# An Antibody Fv Against the Putative Lipoprotein VirB7

The target is VirB7, a putative type IV secretion system lipoprotein from Ignavibacteriota, or possibly one domain of it. The site consists mainly of β-strands bearing both aromatic and polar side chains, together with adjoining loops.

Target sequence: MKRIILLLFALLLVTSCSKKEEKFEAFGAEAFAFDIGDGTAEVNATVRVKGFTQTEKDNIYKAAVAYEVDLVKPDSTIRKSVFKFIQKDEKNEPINDVALDTQFSLDSTYKAGTYTLIYRIADKNSDNTLETKVNFDLEW

Starting Fv: VH: QVQLVQSGAEVKKPGASVKVSCKASGYTFTDFSMHWVRQAPGQGLEWMGEISLKNGKTNYNEKFNTRVTMTRDTSTSTVYMELSSLRSEDTAVYYCVLRGLSEVGQLSVYWGQGTTVTVSS VL: DIQLTQSPSFLSASVGDRVTITCSASTSKGPLEWYQQKPGKAPKLLIYTTKRLYSGVPSRFSGSGSGTEFTLTISSLQPEDFATYYCHQRPGKTSTFGQGTKLEIK

The two are predicted to dock like this:
Amino acid sequence: MKRIILLLFALLLVTSCSKKEEKFEAFGAEAFAFDIGDGTAEVNATVRVKGFTQTEKDNIYKAAVAYEVDLVKPDSTIRKSVFKFIQKDEKNEPINDVALDTQFSLDSTYKAGTYTLIYRIADKNSDNTLETKVNFDLEW
Amino acid sequence: QVQLVQSGAEVKKPGASVKVSCKASGYTFTDFSMHWVRQAPGQGLEWMGEISLKNGKTNYNEKFNTRVTMTRDTSTSTVYMELSSLRSEDTAVYYCVLRGLSEVGQLSVYWGQGTTVTVSS
Amino acid sequence: DIQLTQSPSFLSASVGDRVTITCSASTSKGPLEWYQQKPGKAPKLLIYTTKRLYSGVPSRFSGSGSGTEFTLTISSLQPEDFATYYCHQRPGKTSTFGQGTKLEIK
Repeated sequence: MKRIILLLFALLLVTSCSKKEEKFEAFGAEAFAFDIGDGTAEVNATVRVKGFTQTEKDNIYKAAVAYEVDLVKPDSTIRKSVFKFIQKDEKNEPINDVALDTQFSLDSTYKAGTYTLIYRIADKNSDNTLETKVNFDLEW
Repeated sequence: QVQLVQSGAEVKKPGASVKVSCKASGYTFTDFSMHWVRQAPGQGLEWMGEISLKNGKTNYNEKFNTRVTMTRDTSTSTVYMELSSLRSEDTAVYYCVLRGLSEVGQLSVYWGQGTTVTVSS
Repeated sequence: DIQLTQSPSFLSASVGDRVTITCSASTSKGPLEWYQQKPGKAPKLLIYTTKRLYSGVPSRFSGSGSGTEFTLTISSLQPEDFATYYCHQRPGKTSTFGQGTKLEIK
């Protein structure tokens, strides 16, 4: 009886210690392509990320999230690195998420159809990375 | 180095037309669109329209669609904006704006010096 | 049509202050640009794609936001930053400026 109770108590302590971590993940992805009428289209996209490591000094919180975006065409061929940036945010309170904005052009050689953006995302304050996708349609 | 040089100031009577020129240098003329933006005295910026330097296609602000014409002369690297049926409300500084977004997300934007158009009786 | 509404329309601040200007879009159409204009001069691009500094723009300028709400921040105001600021969006075949925010020396 006492040995079983001690094992159950030790098991509860182990499980309770694992609940504090926030997962590095992407959400809220949106992408659109707009034919601007000059023979080009503008692609506008955003992806939000949370669960990145933040540095803190004197109540100043800093985040740095790098991302590089690849374009998958309707024929499944890939144009690598259509956009890259390091998003840096700074607040006087903990940062809940950051937006990864993306904007580039497509010329008239791009066929109408469904395209995919692949975001390759790295937290610069840890070893965490993630990959996420968002689709957009191109019409002329 | 990219430069936009606009034609000089104009004084017009109501009902007349004005044609403002914008000569561009230091870039490939076909890679951009030319926009026109005006600013009345003490007022904000108002987009009037654009012309593609690649294919000559235009997009006009609905407010001006019946009165504005934009044309290009690729041989002289010059864009023209003509505004007809002028009113006193058309008194403003008119800017040409060269704009291009690259396939890797780099934006290039260049503004002309502005052309003052005064419409008075 | 997109409408861009800036807040405040007028702001008085001192050198060294942190300044924030907001821009609200009537619909969510993508990234935003910020322009600076001094009296008698053409506007200059500061920020594009919501957060990217244009070439030659000092790092005290920053942009933030997404969806319909965007901000321009000047972290430590300098004498040369007293100007009028405009937000701008180009969704498709149209282009729209905010009404402007005039930043004056206190």

Numbering runs sequentially along each chain and follows no antibody scheme. All structures and effects on binding described here are computed predictions, not laboratory measurements. Each mutant is built on, and compared with, the incumbent, the best design so far.

## 1. Light-chain T49S

Light-chain T49S ranks far worse than the starting design. In CDR-L2, Thr49 rests against target Phe83, Asp101, Thr102 and Gln103 and hydrogen-bonds to the last. Serine keeps a hydroxyl, yet loses the bond and only grazes the surface. Threonine's methyl group probably both fills space and orients the hydroxyl.

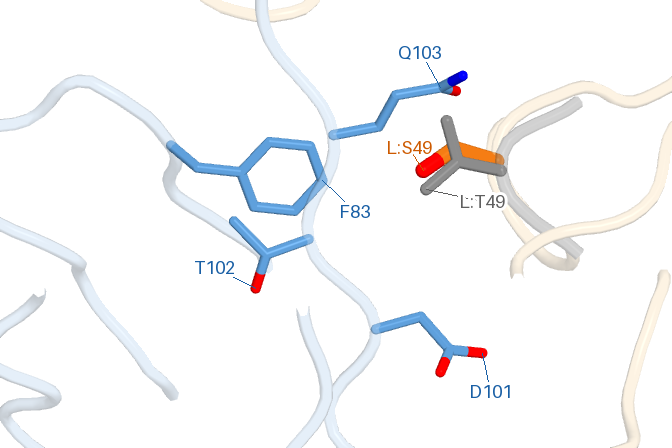
Light-chain T49S, with the old side chain gray, the new one orange, and target Phe83, Asp101, Thr102 and Gln103 blue. Only one of the repeated predictions is pictured each time, with dashes for its possible hydrogen bonds; the discussion ignores those that don't recur across predictions.

## 2. Heavy-chain G105N

With heavy-chain G105N, the design ranks far worse. Gly105 of CDR-H3 lightly brushes target Val82, Phe83, Gln103 and Phe104, whereas the asparagine mutant cannot be placed reliably on the target. The loop may need glycine's small size or its backbone freedom.

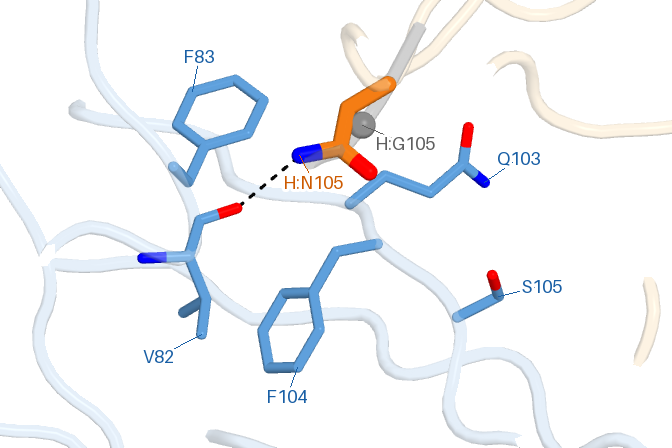
Heavy-chain G105N beside target Val82, Phe83, Gln103 and Phe104.

## 3. Heavy-chain G100Y

Heavy-chain G100Y ranks better and becomes the incumbent. Neither residue at this CDR-H3 position keeps a stable contact with the target, and light-chain Arg90 loses its salt bridge to target Glu42. The contacts do not explain the gain, though replacing glycine might stiffen the loop.

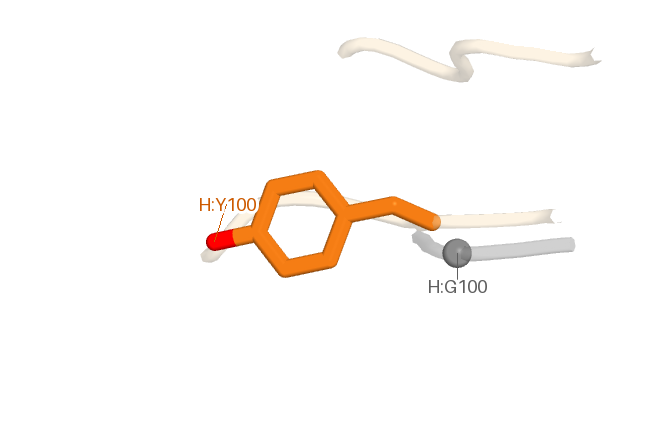
Heavy-chain G100Y, with no target residue near enough to draw.

## 4. Light-chain K93T

The light-chain K93T mutant ranks worse. Lys93 of CDR-L3 lies against target Ile36, while threonine merely skims target Asp35. Lysine's long aliphatic stem may supply reach that threonine lacks, although hydrogen bonds also change elsewhere in both antibody chains.

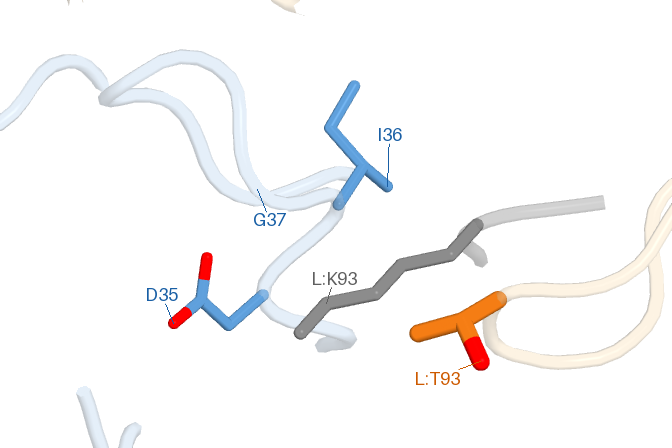
Light-chain K93T with target Asp35, Ile36 and Gly37.

## 5. Heavy-chain S102T

Heavy-chain S102T ranks about the same, so serine stays. Both residues hydrogen-bond to target Ser105 through the CDR-H3 backbone, an arrangement that appears to tolerate an added methyl group.

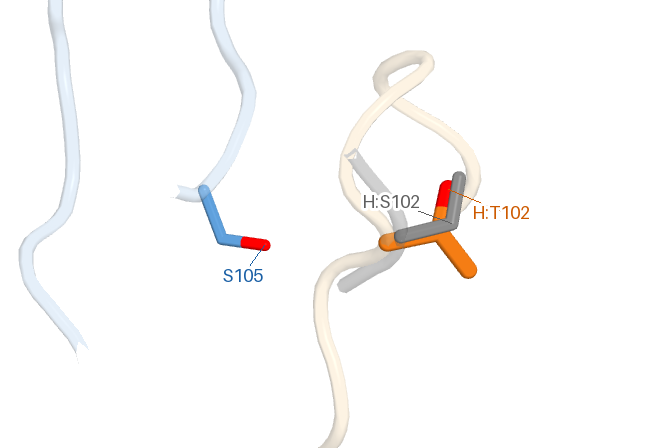
Heavy-chain S102T beside target Ser105.

## 6. Heavy-chain S102N

At the same position, heavy-chain S102N ranks worse. The backbone bonds to target Ser105 persist, leaving the loss unexplained by contacts. A small hydroxyl side chain may suit the loop better than an amide.

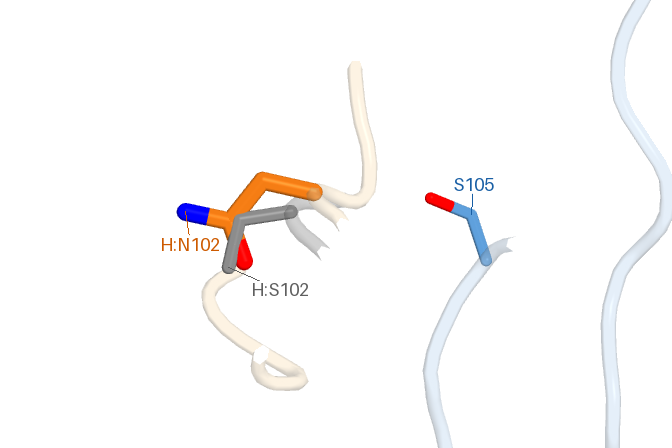
Heavy-chain S102N beside target Ser105.

## 7. Heavy-chain L101V

Heavy-chain L101V ranks far worse. Leu101 of CDR-H3 nestles against target Glu42, Gln103 and Phe104, with its backbone bonded to target Ser105. Valine yields no dependable model of the complex. Shorter and branched nearer the backbone, it probably cannot fill the same space.

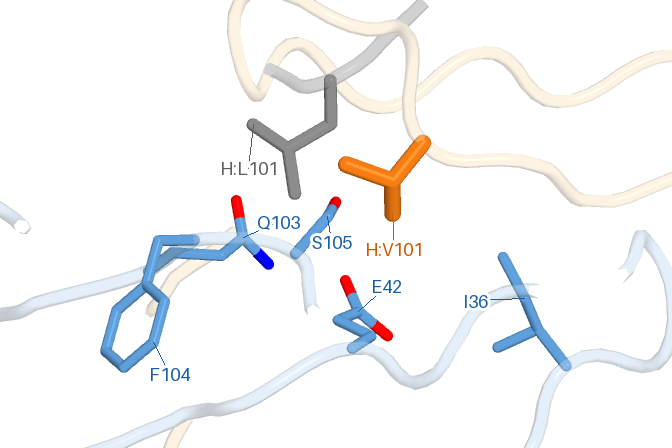
Heavy-chain L101V among target Ile36, Glu42, Gln103, Phe104 and Ser105.

## 8. Heavy-chain E103M

The heavy-chain E103M mutant ranks roughly level with the incumbent and is not kept. Glu103 of CDR-H3 forms a salt bridge with target Arg79 but sits near the like charge of target Asp107. Methionine gives up both interactions, contacts target Tyr110, and retains the backbone bonds to target Arg79 and Ser105. Gains and losses plausibly cancel.

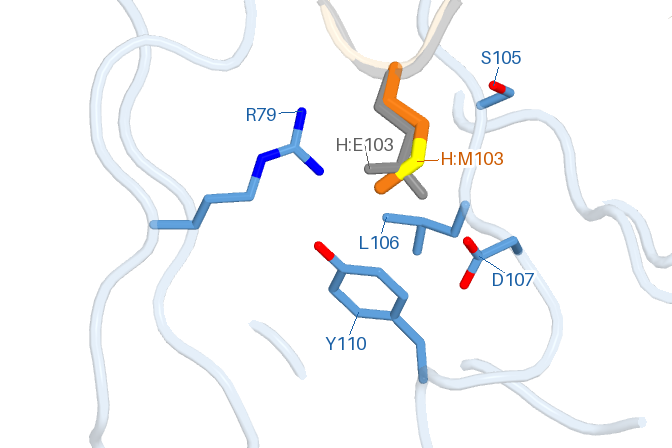
Heavy-chain E103M with target Arg79, Ser105, Asp107 and Tyr110.

## 9. Heavy-chain G105V

Heavy-chain G105V ranks far worse. Glycine's light contact around target Phe83 and Phe104 again gives way to an uncertain placement of the antibody. Since valine and asparagine fare alike, size or backbone geometry is a likelier cause than polarity.

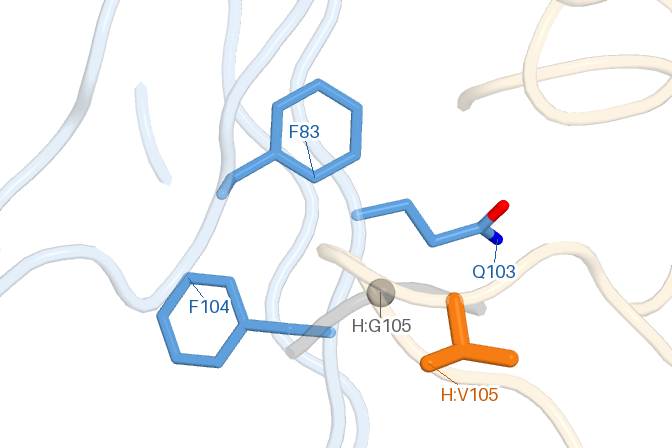
Heavy-chain G105V laid onto the earlier design's pose, near target Phe83, Gln103 and Phe104.

## 10. Light-chain P31F

Light-chain P31F ranks better and is carried forward. Pro31 of CDR-L1 touches target Asn44 and Gln103; phenylalanine keeps these and reaches target Ala45, Asp101 and Thr102. Its broad ring probably helps by covering more of the strand surface, polar though that mostly is. Nearby, light-chain Lys29 gains contact with target Phe32 and Phe34, while light-chain Thr49 loses some packing.

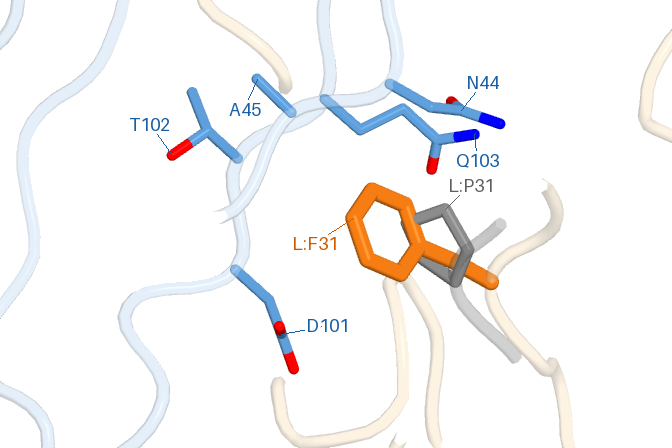
Light-chain P31F with target Asn44, Ala45, Asp101, Thr102 and Gln103.

## 11. Heavy-chain E103V

Against the new incumbent, heavy-chain E103V ranks worse. Valine leans on target Arg79 and keeps the backbone bond to it, but loses the salt bridge and the bond to target Ser105. Unlike methionine, it gains no packing on target Tyr110, which may leave those losses uncompensated.

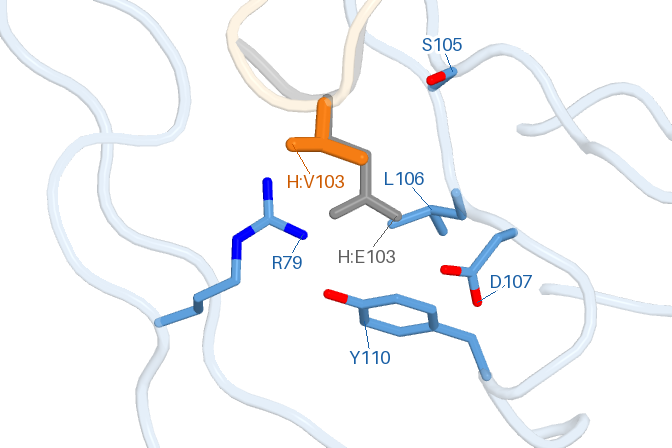
Heavy-chain E103V with target Arg79, Ser105, Asp107 and Tyr110.

## 12. Light-chain P91W

Light-chain P91W leaves the ranking essentially unchanged, and proline remains. Both residues at this CDR-L3 position contact target Phe34. The large indole finds no additional partner, and heavy-chain Ser52 loses its bond to the backbone of target Asp38.

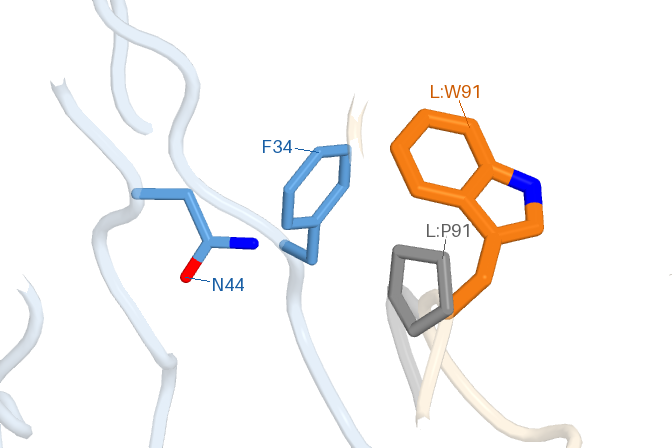
Light-chain P91W near target Phe34 and Asn44.

## 13. Light-chain P91L

The light-chain P91L mutant ranks better and takes over as incumbent. The partner is still target Phe34, whose ring leucine may fit more closely than rigid proline or bulky tryptophan. Distant changes cloud that inference: heavy-chain Lys57 and Val104 gain contacts with target Asp38 and Val82, respectively, while Asp38 loses some hydrogen bonds and its unfavorable proximity to heavy-chain Glu50.

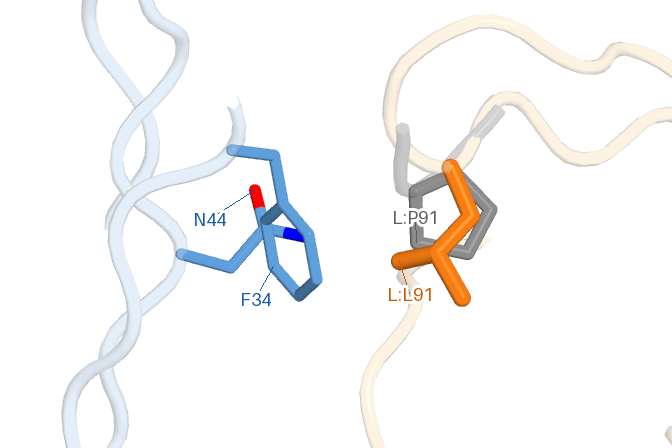
Light-chain P91L near target Phe34 and Asn44.

## 14. Light-chain K29I

Light-chain K29I ranks far worse. Lys29 of CDR-L1 lies against target Phe32 and Phe34, and its backbone bonds to target Asn44. With isoleucine the antibody shifts, the residue only grazes target Ala99 and Asp101, and CDR-H2 loses contacts with target Ile36 and Asp38. A long, flexible side chain seems to suit these rings better than a branched one.

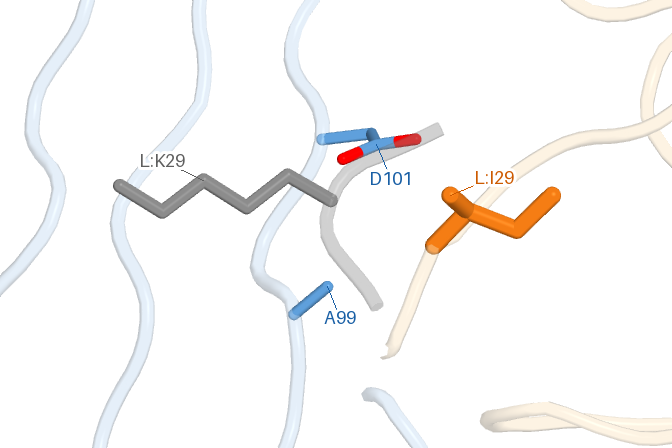
Light-chain K29I, with the old binder laid onto the new pose, near target Ala99 and Asp101.

## 15. Light-chain T49Y

With light-chain T49Y, the design ranks far worse. Tyrosine reaches target Phe83 and bonds to the backbone of target Gln103, but gives up threonine's packing on target Asp101. Light-chain Lys51 trades its salt bridge to target Asp101 for one to Asp89 and loses its bond to target Ala99. Taken with the serine mutant, this suggests a site sized for threonine.

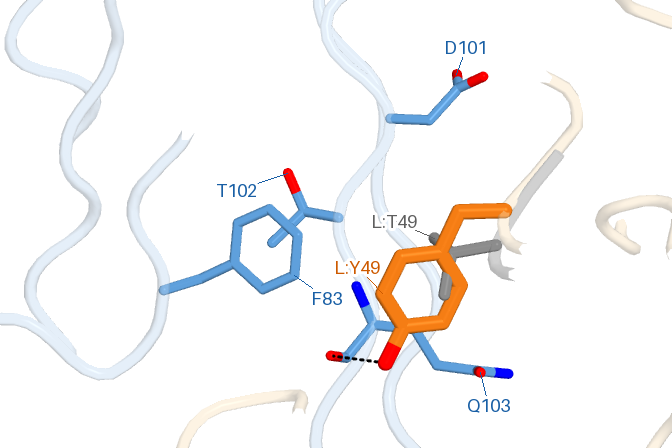
Light-chain T49Y with target Phe83, Asp101, Thr102 and Gln103.

## 16. Heavy-chain G105Y

Heavy-chain G105Y ranks far worse. Where glycine hardly meets the surface, tyrosine presses against target Val82, Phe83 and Lys84, but heavy-chain Ser102 loses its backbone bonds to target Ser105. The added bulk probably displaces the loop, consistent with the other substitutions here.

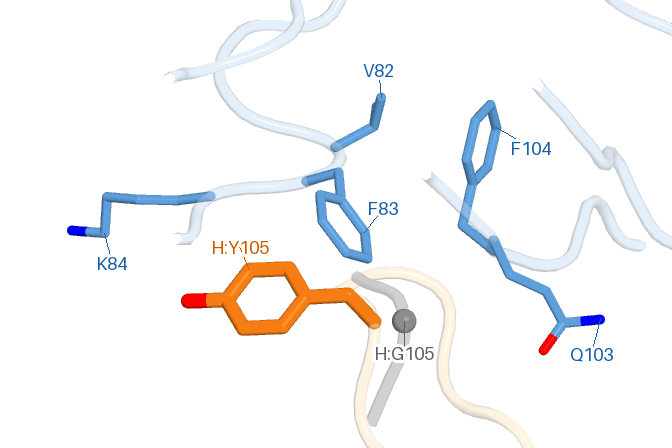
Heavy-chain G105Y among target Val82, Phe83, Lys84, Gln103 and Phe104.

## 17. Heavy-chain S52M

Heavy-chain S52M ranks about even and is not adopted. Ser52 of CDR-H2 both touches and hydrogen-bonds to target Asp38; methionine only touches it. Heavy-chain Asn55 and Lys57 also lose interactions with that aspartate, suggesting some tolerance at this loop.

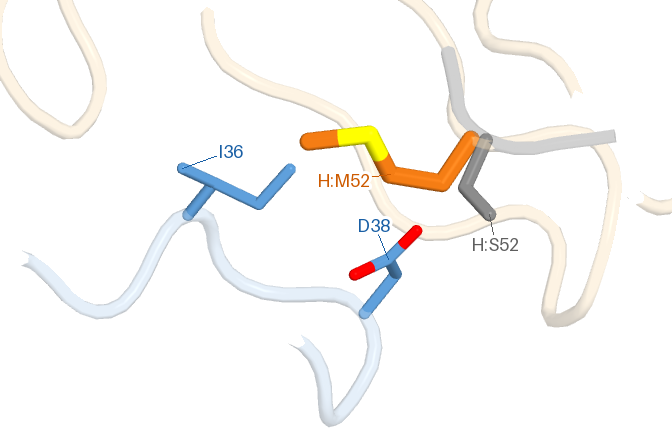
Heavy-chain S52M beside target Ile36 and Asp38.

## What the target asks of a binder

The best design combines heavy-chain G100Y with light-chain P31F/P91L. It ranks far better than the start, and its interface is predicted with confidence.

Final Fv: VH: QVQLVQSGAEVKKPGASVKVSCKASGYTFTDFSMHWVRQAPGQGLEWMGEISLKNGKTNYNEKFNTRVTMTRDTSTSTVYMELSSLRSEDTAVYYCVLRYLSEVGQLSVYWGQGTTVTVSS VL: DIQLTQSPSFLSASVGDRVTITCSASTSKGFLEWYQQKPGKAPKLLIYTTKRLYSGVPSRFSGSGSGTEFTLTISSLQPEDFATYYCHQRLGKTSTFGQGTKLEIK

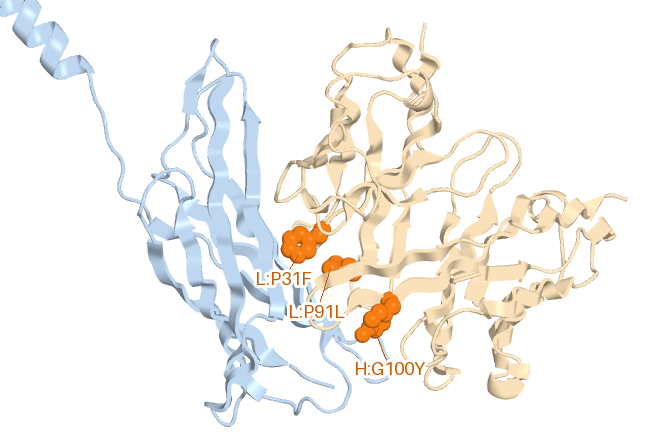
The final complex, with the target pale blue, the binder pale orange, and side chains that differ from the start as orange spheres.

In the heavy chain, the predictions favor a CDR-H3 whose backbone bonds to target Ser105. That loop does best with leucine at 101, serine or threonine at 102, long glutamate or methionine at 103, and glycine at 105. Tyrosine is preferred to glycine at 100, despite making no stable contact.

In the light chain, they favor close coverage of the strands: Phe31 across target Asn44 and Gln103, Thr49 bonded to target Gln103, and Leu91 against target Phe34. Light-chain Lys29 and Lys93 appear to serve as packing residues, against the target's phenylalanines and Ile36 respectively.

The predictions argue against adding a side chain at heavy-chain 105, shortening heavy-chain Leu101, resizing light-chain Thr49, or replacing those lysines with β-branched residues. Extra bulk seems to pay only where the central hydrogen bonds survive it.